# Designing an antibody against a Chryseobacterium T9SS type A sorting domain-containing protein

Target sequence: MPPGEANQEKATFNVFPNPVAKGNTLYFNRAQGYELYDMSGKLTKKEKNALTIPTSELSSGIYVMKTTDGYTKRIIVK

Starting Fv (H: heavy, L: light, each numbered sequentially; unprefixed residues are the target's): VH: EVQLVESGGGLVQPGGSLRLSCAASGFTSSDYWDHWVRQAPGKGLEWVAAIFSDGSLIYYADSVKGRFTISADTSKNTAYLQMNSLRAEDTAVYYCSRIILGEASVVWGQGTLVTVSS VL: DIQMTQSPSSLSASVGDRVTITCRASQDIDNNLAWYQQKPGKAPKLLIYSADSLQSGVPSRFSGSRSGTDFTLTISSLQPEDFATYYCQQTYSESFTFGQGTKVEIK

The predicted pose of the binder on its target:
């Protein structure tokens, strides 16, 4: 199948480990831009393109991650 | 001007059902949480349920799990709380509130009264 | 569920007093705590988020602090419009539990 004739489907985006222990690193299965919001709605981290999120400067708790592809992921930092 | 308006409260017998609505107007963001919070007469606030704007994340208080369902209809800019198997202890003013991502701001409605009594 | 215990349940104070309200979490919740003000017949109003961040439009006489699992709301100089009931809320877990409230009354 020539690449120009196939539908391109976005791979499912995953982030792991989730939950993550505070101080450890979250890993993406592919590069993404993202915004990370805490449950009060405060933007806590933003990157235009990344493979990881370090968590040492994040408070423990629940976050919503929005990616540039339009994925929404719940992130738990313990 | 942003606004949330609750409706659907009223008097219902134990074991009955009600559906509350939270109609939103004036909002421009597509990324937000909608919450239901209730307050029994003369008592404090009790969180009930939350839904993220795209419907992908939903949470309930233990006191209502299995009886209440939160949902949203984005075409009507409205969130809902379906309340089944109502009990006297569900009697409260029910508020909806919206947390807008990026703004760290919360908007509240004025509440709708639900009375569960024989 | 995480339990949030407020103290005192009520207090009487005069205009100009420094008022301190405490909220204790039943487990470590880091800084995931909000403070709300509510007047009779009105919806709650957010004062403080993330334990110590002042919400836009809230007077600077309000402040929040944390020591371990103990959280404090301070009103540095009480004003007539501050007589209300105050609630803490944890935002650490998916249960979003409120404290029982602290009523601040005029002396």
């Amino acid at each position: 199948m020539p690449p120009g004739e196939a539908n391109q489907e976005k791979a499912t985006f995953n982030v792991f480990p989730n939950p993550v222990a505070k101080g450890n690193t979250l890993y993406f299965n592919r590069a993404q831009g993202y915004e990370l919001y805490d449950m009060s709605g405060k933007l806590t981290k933003k990157e235009k393109n990344a493979l990881t999120i370090p968590t040492s400067e994040l408070s423990s708790g629940i976050y919503v991650m929005k990616t540039t592809d339009g994925y929404t992921k719940r992130i738990i930092v313990k | 001007e942003v606004q949330l308006v609750e409706s659907g409260g009223g008097l219902v017998q134990p074991g009955g059902s009600l559906r509350l609505s939270c109609a939103a107007s004036g909002f421009t963001s597509s990324d937000y949480w909608d919450h239901w919070v209730r307050q029994a007469p003369g008592k404090g606030l009790e969180w009930v349920a939350a839904i993220f704007s795209d419907g992908s994340l939903i949470y309930y208080a233990d006191s209502v799990k299995g009886r209440f369902t939160i949902s949203a209809d984005t075409s009507k800019n409205t969130a809902y709380l379906q309340m089944n198997s109502l009990r006297a202890e569900d009697t409260a003013v029910y508020y909806c509130s919206r947390i807008i991502l990026g703004e760290a701001s919360v908007v509240w409605g004025q509440g709708t009264l639900v009375t569960v009594s024989s | 569920d995480i339990q949030m215990t407020q103290s005192p349940s009520s207090l009487s104070a005069s205009v100009g007093d420094r008022v301190t309200i405490t909220c204790r979490a039943s487990q470590d919740i880091d800084n995931n705590l909000a403070w709300y003000q509510q007047k009779p017949g009105k919806a709650p109003k957010l004062l403080i988020y993330s334990a110590d961040s002042l919400q836009s439009g809230v007077p600077s006489r309000f402040s929040g602090s944390r020591s371990g699992t103990d959280f404090t709301l301070t009103i540095s100089s009480l004003q007539p419009e501050d007589f209300a009931t105050y609630y803490c809320q944890q935002t650490y877990s998916e249960s979003f539990t409120f404290g029982q409230g602290t009523k601040v009354e005029i002396k």

All structures and binding outcomes here are computed predictions, with no affinity measurements behind them.

1. The first candidate combined H:Trp33Ile in CDR-H1 with H:Asp54Lys in CDR-H2. The tryptophan had packed against target Met39 and Val64, and the aspartate had hydrogen-bonded to Thr72. The pair was predicted to impair binding, and the starting design stayed. The complex could not be modelled reliably, so contacts offered no explanation, although losing a broad ring or reversing a charge could each be costly.

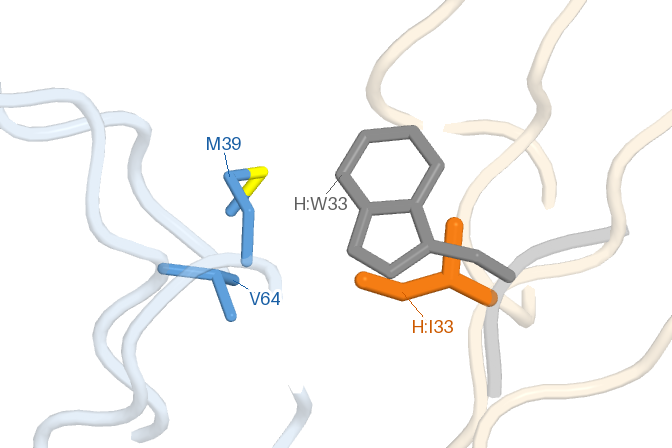
H:Trp33Ile beside Met39 and Val64, with the old side chain gray, the new one orange and target residues blue. Here and below, any dashes link polar atoms that lie close in one sampled model; a bond that most other predictions lack is treated as absent in the text.

2. H:Leu57Phe in CDR-H2 was paired with L:Tyr92Gly in CDR-L3. The leucine had rested on Arg74, and the tyrosine on Ser60 and Gly61. The modelled interaction got stronger, making this the best design so far. H:Phe57 lay along Thr72, Lys73 and Arg74, while L:Gly92 only grazed Gly61. H:Leu101 gained Val64, though H:Phe52 lost Lys66, H:Asp54 lost Thr72 and L:Tyr49 lost Lys42. The wider ring may have covered the target strand better, or glycine may have relieved crowding; the two were not tested separately.

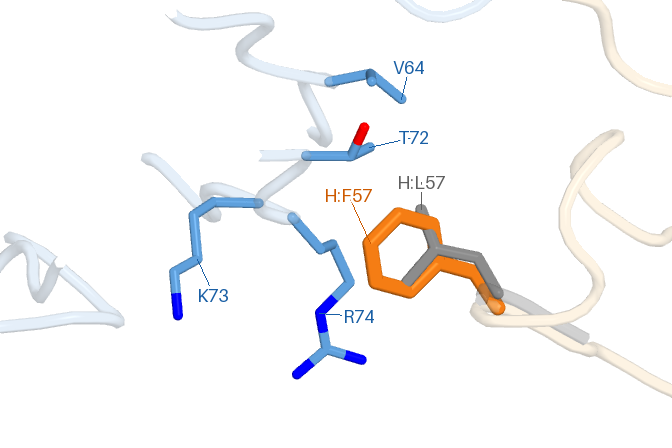
H:Leu57Phe with target Val64, Thr72, Lys73 and Arg74.

3. H:Phe52Trp enlarged a CDR-H2 ring that sat against Val64 and Thr72. This was expected to reduce affinity and was dropped. Tryptophan reached the same partners, while the salt bridge from L:Glu94 to Arg74 disappeared. The extra bulk perhaps shifted the fit without adding useful packing.

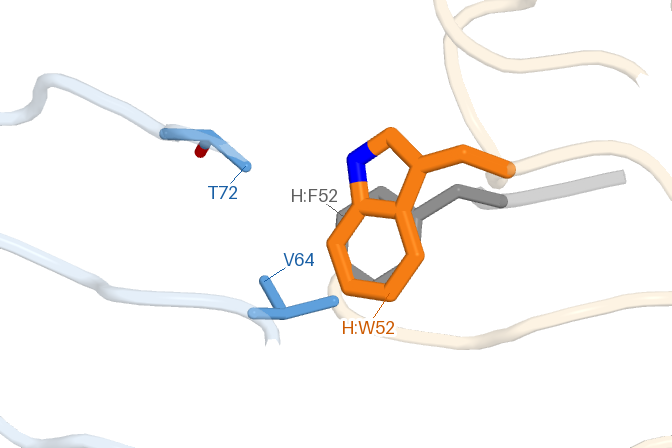
H:Phe52Trp with target Val64 and Thr72.

4. L:Asn32Gln lengthened a CDR-L1 amide that had hydrogen-bonded to the Ser60 backbone. The modelled interaction got much weaker, and candidate 2 remained the best design so far. Glutamine made only glancing contact with Asp38, Met39, Ser59 and Ser60, and L:Asp30 stopped packing on Ser60. In these surroundings, the longer side chain apparently gave up a hydrogen bond without finding a replacement.

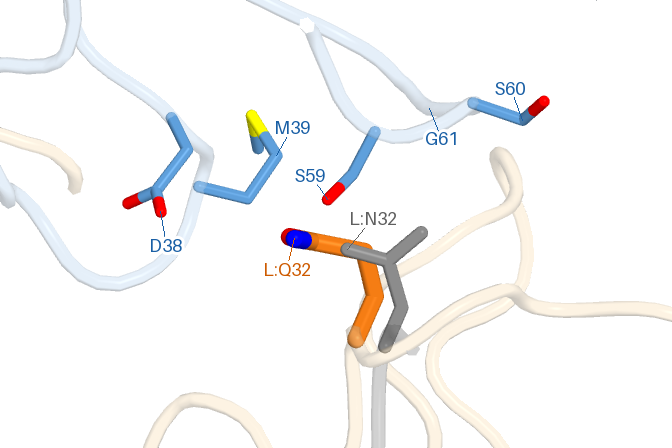
L:Asn32Gln with target Asp38, Met39, Ser59, Ser60 and Gly61.

5. L:Asn32Gln was tried again, together with L:Asn31Asp. The asparagines at 31 and 32 had hydrogen-bonded to Ser59 and the Ser60 backbone, respectively. This combination was predicted to improve binding, and both changes were carried forward. L:Asp31 kept the bond to Ser59, and L:Gln32 now packed against that serine. Only the aspartate distinguished this candidate from the previous one, so it made the difference when glutamine was present. Its negative charge may have suited the nearby lysines and helped the loop settle.

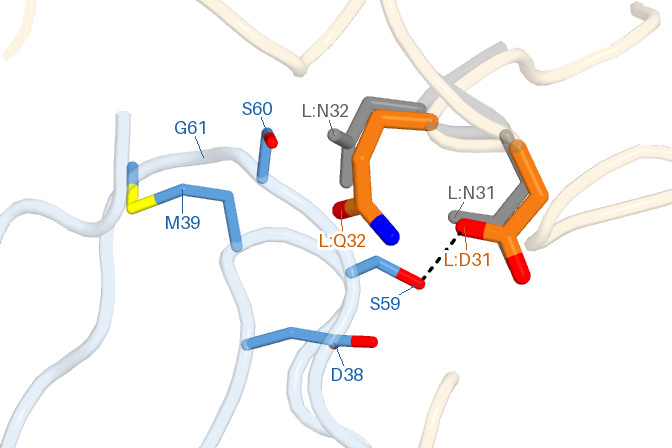
L:Asn31Asp and L:Asn32Gln with target Asp38, Met39, Ser59, Ser60 and Gly61.

6. L:Glu94Pro replaced a CDR-L3 glutamate that packed on Ile62 and formed a salt bridge with Arg74. The change was expected to enhance affinity and joined the best design so far. Proline gave up the salt bridge but stayed against Ile62. L:Gly92 gained a backbone-to-backbone hydrogen bond with Ile62, L:Asp30 a hydrogen bond to Ser59, and L:Asp31 a salt bridge with Lys42. Proline restricts the backbone, and it probably held the loop in a shape that seated the light chain better.

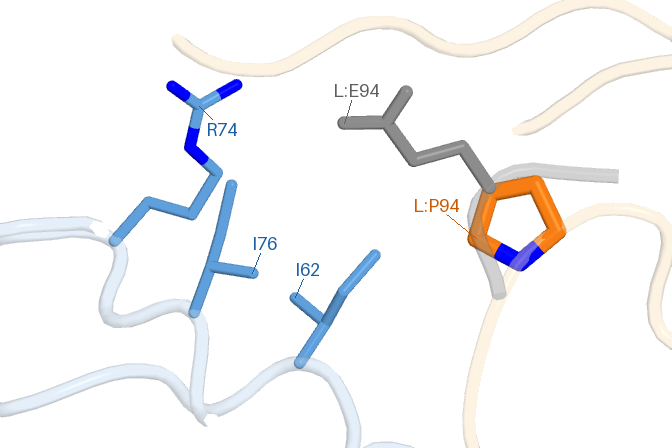
L:Glu94Pro with target Ile62, Arg74 and Ile76.

7. H:Asp31Asn removed the charge from a CDR-H1 residue that packed against Lys66 and formed a salt bridge with it. Predicted binding was essentially unchanged, and the aspartate was retained. Asparagine kept the packing and hydrogen-bonded to the lysine, suggesting that a short polar partner could serve about as well as a charged one.

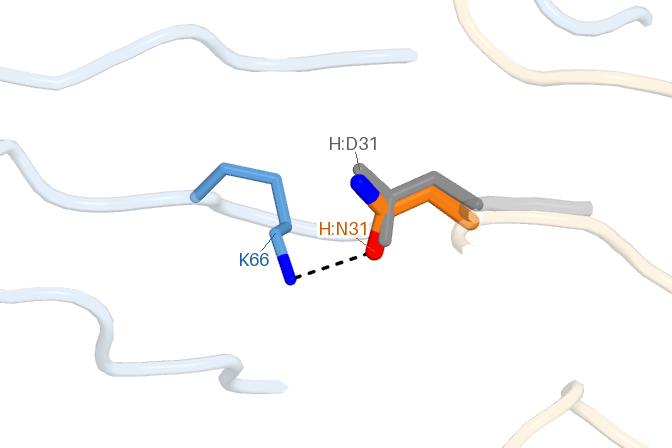
H:Asp31Asn with target Lys66.

8. H:Phe52Ile came with L:Gly92Asn. The phenylalanine had covered Val64 and Thr72, and the glycine had bonded to the Ile62 backbone. Together they weakened the modelled interaction, and neither was kept. H:Ile52 reached only Val64, while L:Asn92 preserved the backbone bond and added hydrogen bonds to Ser60. H:Asp54 regained Thr72, H:Ala104 met Lys42 and L:Phe96 met Ile62, but L:Asp30 lost its bond to Ser59 and L:Asp31 its bridge to Lys42. The new contacts seemingly failed to repay these losses and the missing ring.

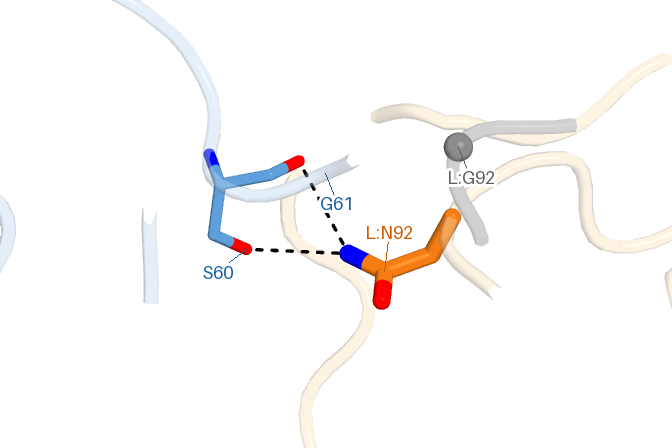
L:Gly92Asn with target Ser60 and Gly61.

9. The next candidate joined H:Trp33Phe to the reversion L:Gln32Asn. Tryptophan had lain against Met39 and Val64, and glutamine against Ser59. A large drop in affinity was expected, so both were discarded. H:Phe33 kept the same partners, and L:Asn32 recovered its bond to the Ser60 backbone. L:Asp30 switched its hydrogen bond from Ser59 to Ser60, and L:Asp31 lost Lys42. The smaller ring, the rearranged CDR-L1 or both could have been responsible.

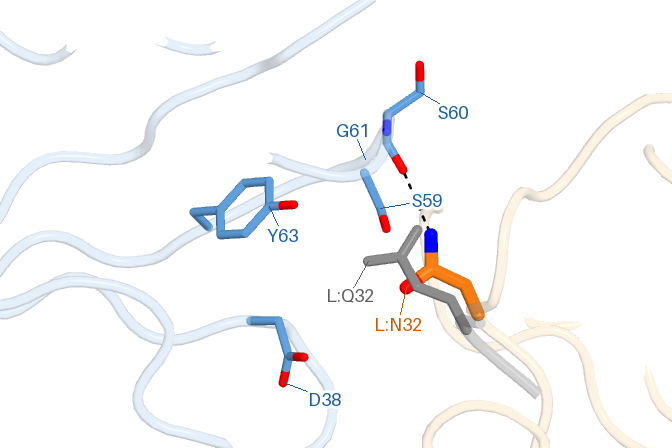
L:Gln32Asn with target Asp38, Ser59, Ser60, Gly61 and Tyr63.

10. H:Ile99Phe placed an aromatic ring in CDR-H3, where isoleucine had packed on Ser40. It was predicted to impair binding severely and was set aside. Phenylalanine still met Ser40, so the contacts did not explain the result. There may have been too little room for a ring against this target loop.

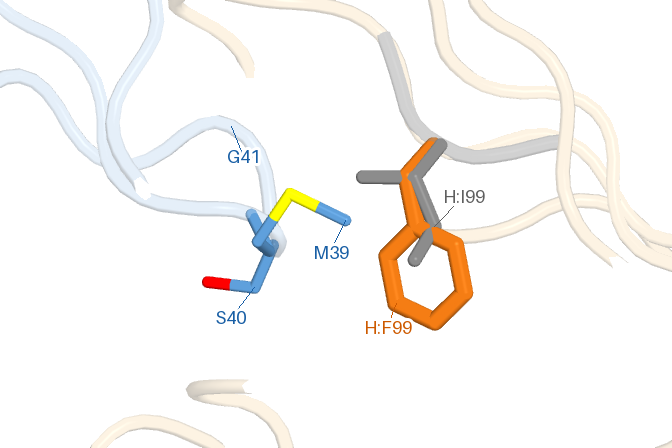
H:Ile99Phe with target Met39, Ser40 and Gly41.

11. H:Ile99Lys was combined with L:Thr91Phe in CDR-L3. The isoleucine had rested on Ser40, while the threonine had just brushed Met39 and Ser40. The modelled interaction became far weaker, leaving candidate 6 in place. H:Lys99 scarcely reached Ser40, whereas L:Phe91 packed on both Met39 and Ser40. L:Gln32 now met Asp38, and L:Asp31 came close to that like-charged residue. H:Leu101 lost Val64, and L:Gly92 lost its bond to Ile62. Added bulk or charge probably pushed the surrounding loops out of position.

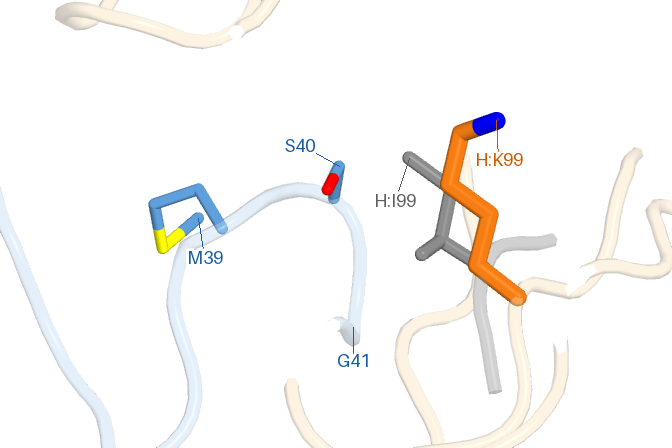
H:Ile99Lys with target Met39, Ser40 and Gly41.

12. L:Asp30Leu replaced a CDR-L1 aspartate that formed a salt bridge with Lys22 and both packed on and hydrogen-bonded to Ser59. Affinity was expected to fall, and the aspartate stayed. Leucine packed against Leu58 and Ser59, and L:Gln32 picked up a hydrogen bond to Ser59. Hydrophobic contact here was apparently worth less than the charge pairing it displaced.

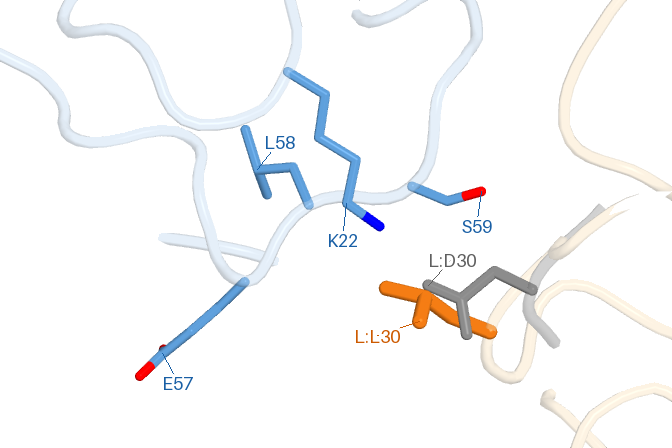
L:Asp30Leu with target Lys22, Glu57, Leu58 and Ser59.

13. H:Ile99Pro was tested with L:Ser50Ile in CDR-L2. The isoleucine had packed on Ser40, and the serine had lightly touched Ser40 and Lys42. This candidate was predicted to impair binding greatly and was not adopted. No dependable binding arrangement emerged, so the cause remained uncertain. Proline might have distorted CDR-H3, or the new isoleucine might have crowded the target loop.

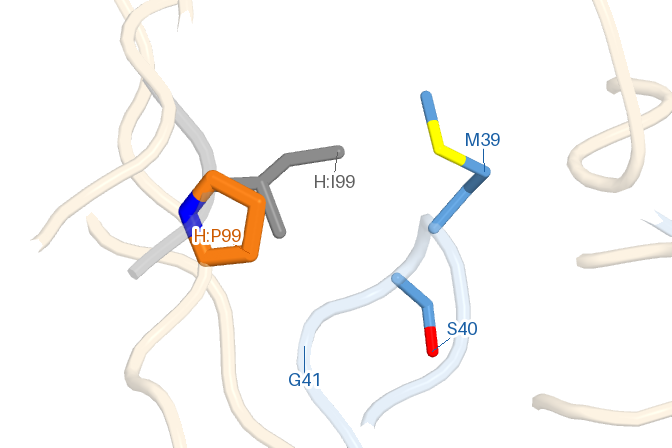
H:Ile99Pro with target Met39, Ser40 and Gly41.

14. H:Asp31His accompanied L:Pro94Ala. The aspartate had paired with Lys66, and the proline had packed on Ile62. The modelled interaction weakened sharply, and neither change went forward. H:His31 touched Lys66 without a salt bridge, and L:Ala94 hardly reached Ile62. The light-chain bonds to Ser59, Lys42 and Ile62 that had arrived with proline all vanished. This fitted the idea that proline organized the loop, though histidine may have shared the blame.

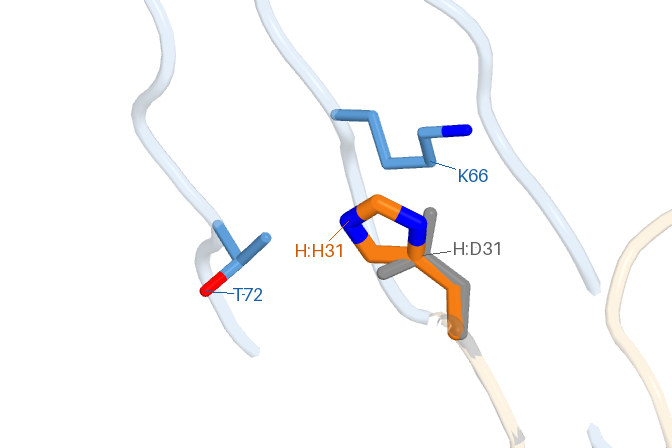
H:Asp31His with target Lys66 and Thr72.

15. L:Phe96Pro changed a CDR-L3 residue whose ring lay against Met39. It was expected to reduce affinity substantially, so phenylalanine was kept. Proline made no lasting contact with the target. Methionine packs well against aromatic rings, and removing this one probably left a gap.

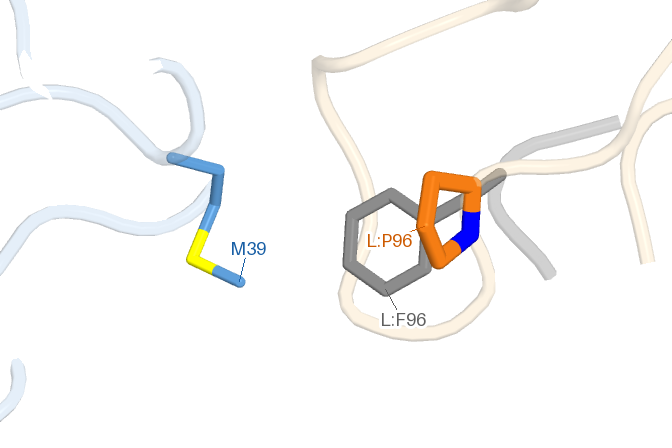
L:Phe96Pro with target Met39.

16. H:Gly102Thr added a side chain where the CDR-H3 backbone had hydrogen-bonded to that of Gly41. Predicted binding was greatly impaired, and glycine stayed. Threonine lost the bond and only skimmed Tyr37 and Gly41. Such a close approach between backbones likely depended on glycine's small size and flexibility.

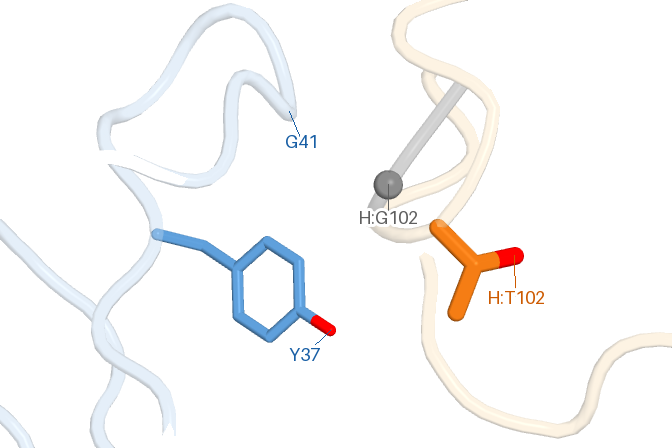
H:Gly102Thr with target Tyr37 and Gly41.

17. H:Asp31Gln was paired with H:Glu103Ser in CDR-H3. The aspartate had formed a salt bridge with Lys66, while the glutamate had only grazed Ser40 and Gly41. The modelled interaction got weaker, and the pair was rejected. H:Gln31 packed on Lys66 without the hydrogen bond that asparagine had made, and H:Ser103 remained peripheral. Losing a polar link to the lysine was a plausible cause, but the serine's effect could not be separated.

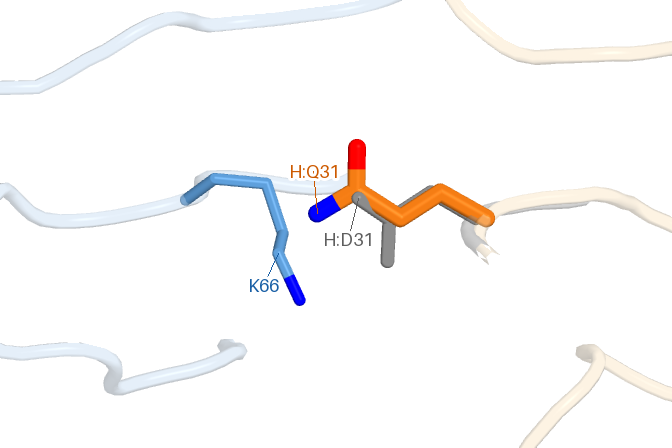
H:Asp31Gln with target Lys66.

The best design overall was candidate 6, carrying H:Leu57Phe, L:Asn31Asp, L:Asn32Gln, L:Tyr92Gly and L:Glu94Pro. It was predicted to bind far better than the starting design, and its interface was modelled with confidence.

Final sequence: VH: EVQLVESGGGLVQPGGSLRLSCAASGFTSSDYWDHWVRQAPGKGLEWVAAIFSDGSFIYYADSVKGRFTISADTSKNTAYLQMNSLRAEDTAVYYCSRIILGEASVVWGQGTLVTVSS VL: DIQMTQSPSSLSASVGDRVTITCRASQDIDDQLAWYQQKPGKAPKLLIYSADSLQSGVPSRFSGSRSGTDFTLTISSLQPEDFATYYCQQTGSPSFTFGQGTKVEIK

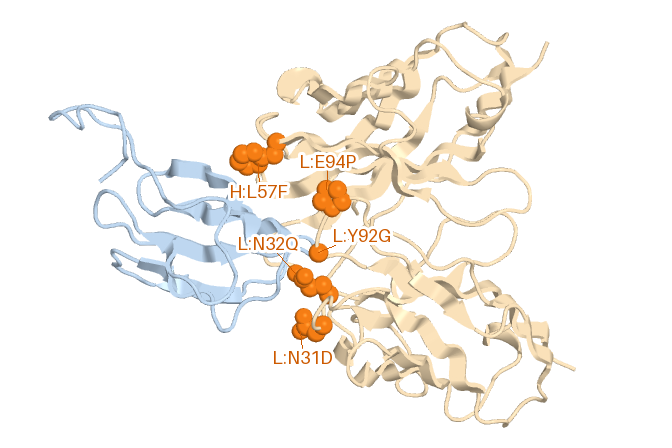
The final complex, with the target pale blue, the binder pale orange and side chains that differ from the start shown as orange spheres.

The predictions favored aromatic and hydrophobic cover over Met39 and the target's strands. H:Trp33 and L:Phe96 met Met39, H:Phe52 met Val64 and Thr72, and H:Leu101 met Tyr37 and Val64. H:Phe57 spanned Thr72 to Arg74, while H:Tyr59 packed on Ile62 and hydrogen-bonded to Arg74. Near the target backbone, they favored compact residues: H:Ile99 at Ser40, H:Gly102 at Gly41, and L:Gly92 with a rigid L:Pro94 at Ile62.

For the lysines, the predictions favored short acidic or polar partners: L:Asp30 for Lys22, L:Asp31 for Lys42, and aspartate or asparagine at H:31 for Lys66. L:Gln32 packed usefully on Ser59 only alongside L:Asp31. They argued against larger rings at H:52 and H:99, threonine at H:102, leucine at L:30 and proline at L:96. Candidates that shrank H:Trp33 also fared worse in the predictions, although each carried another change.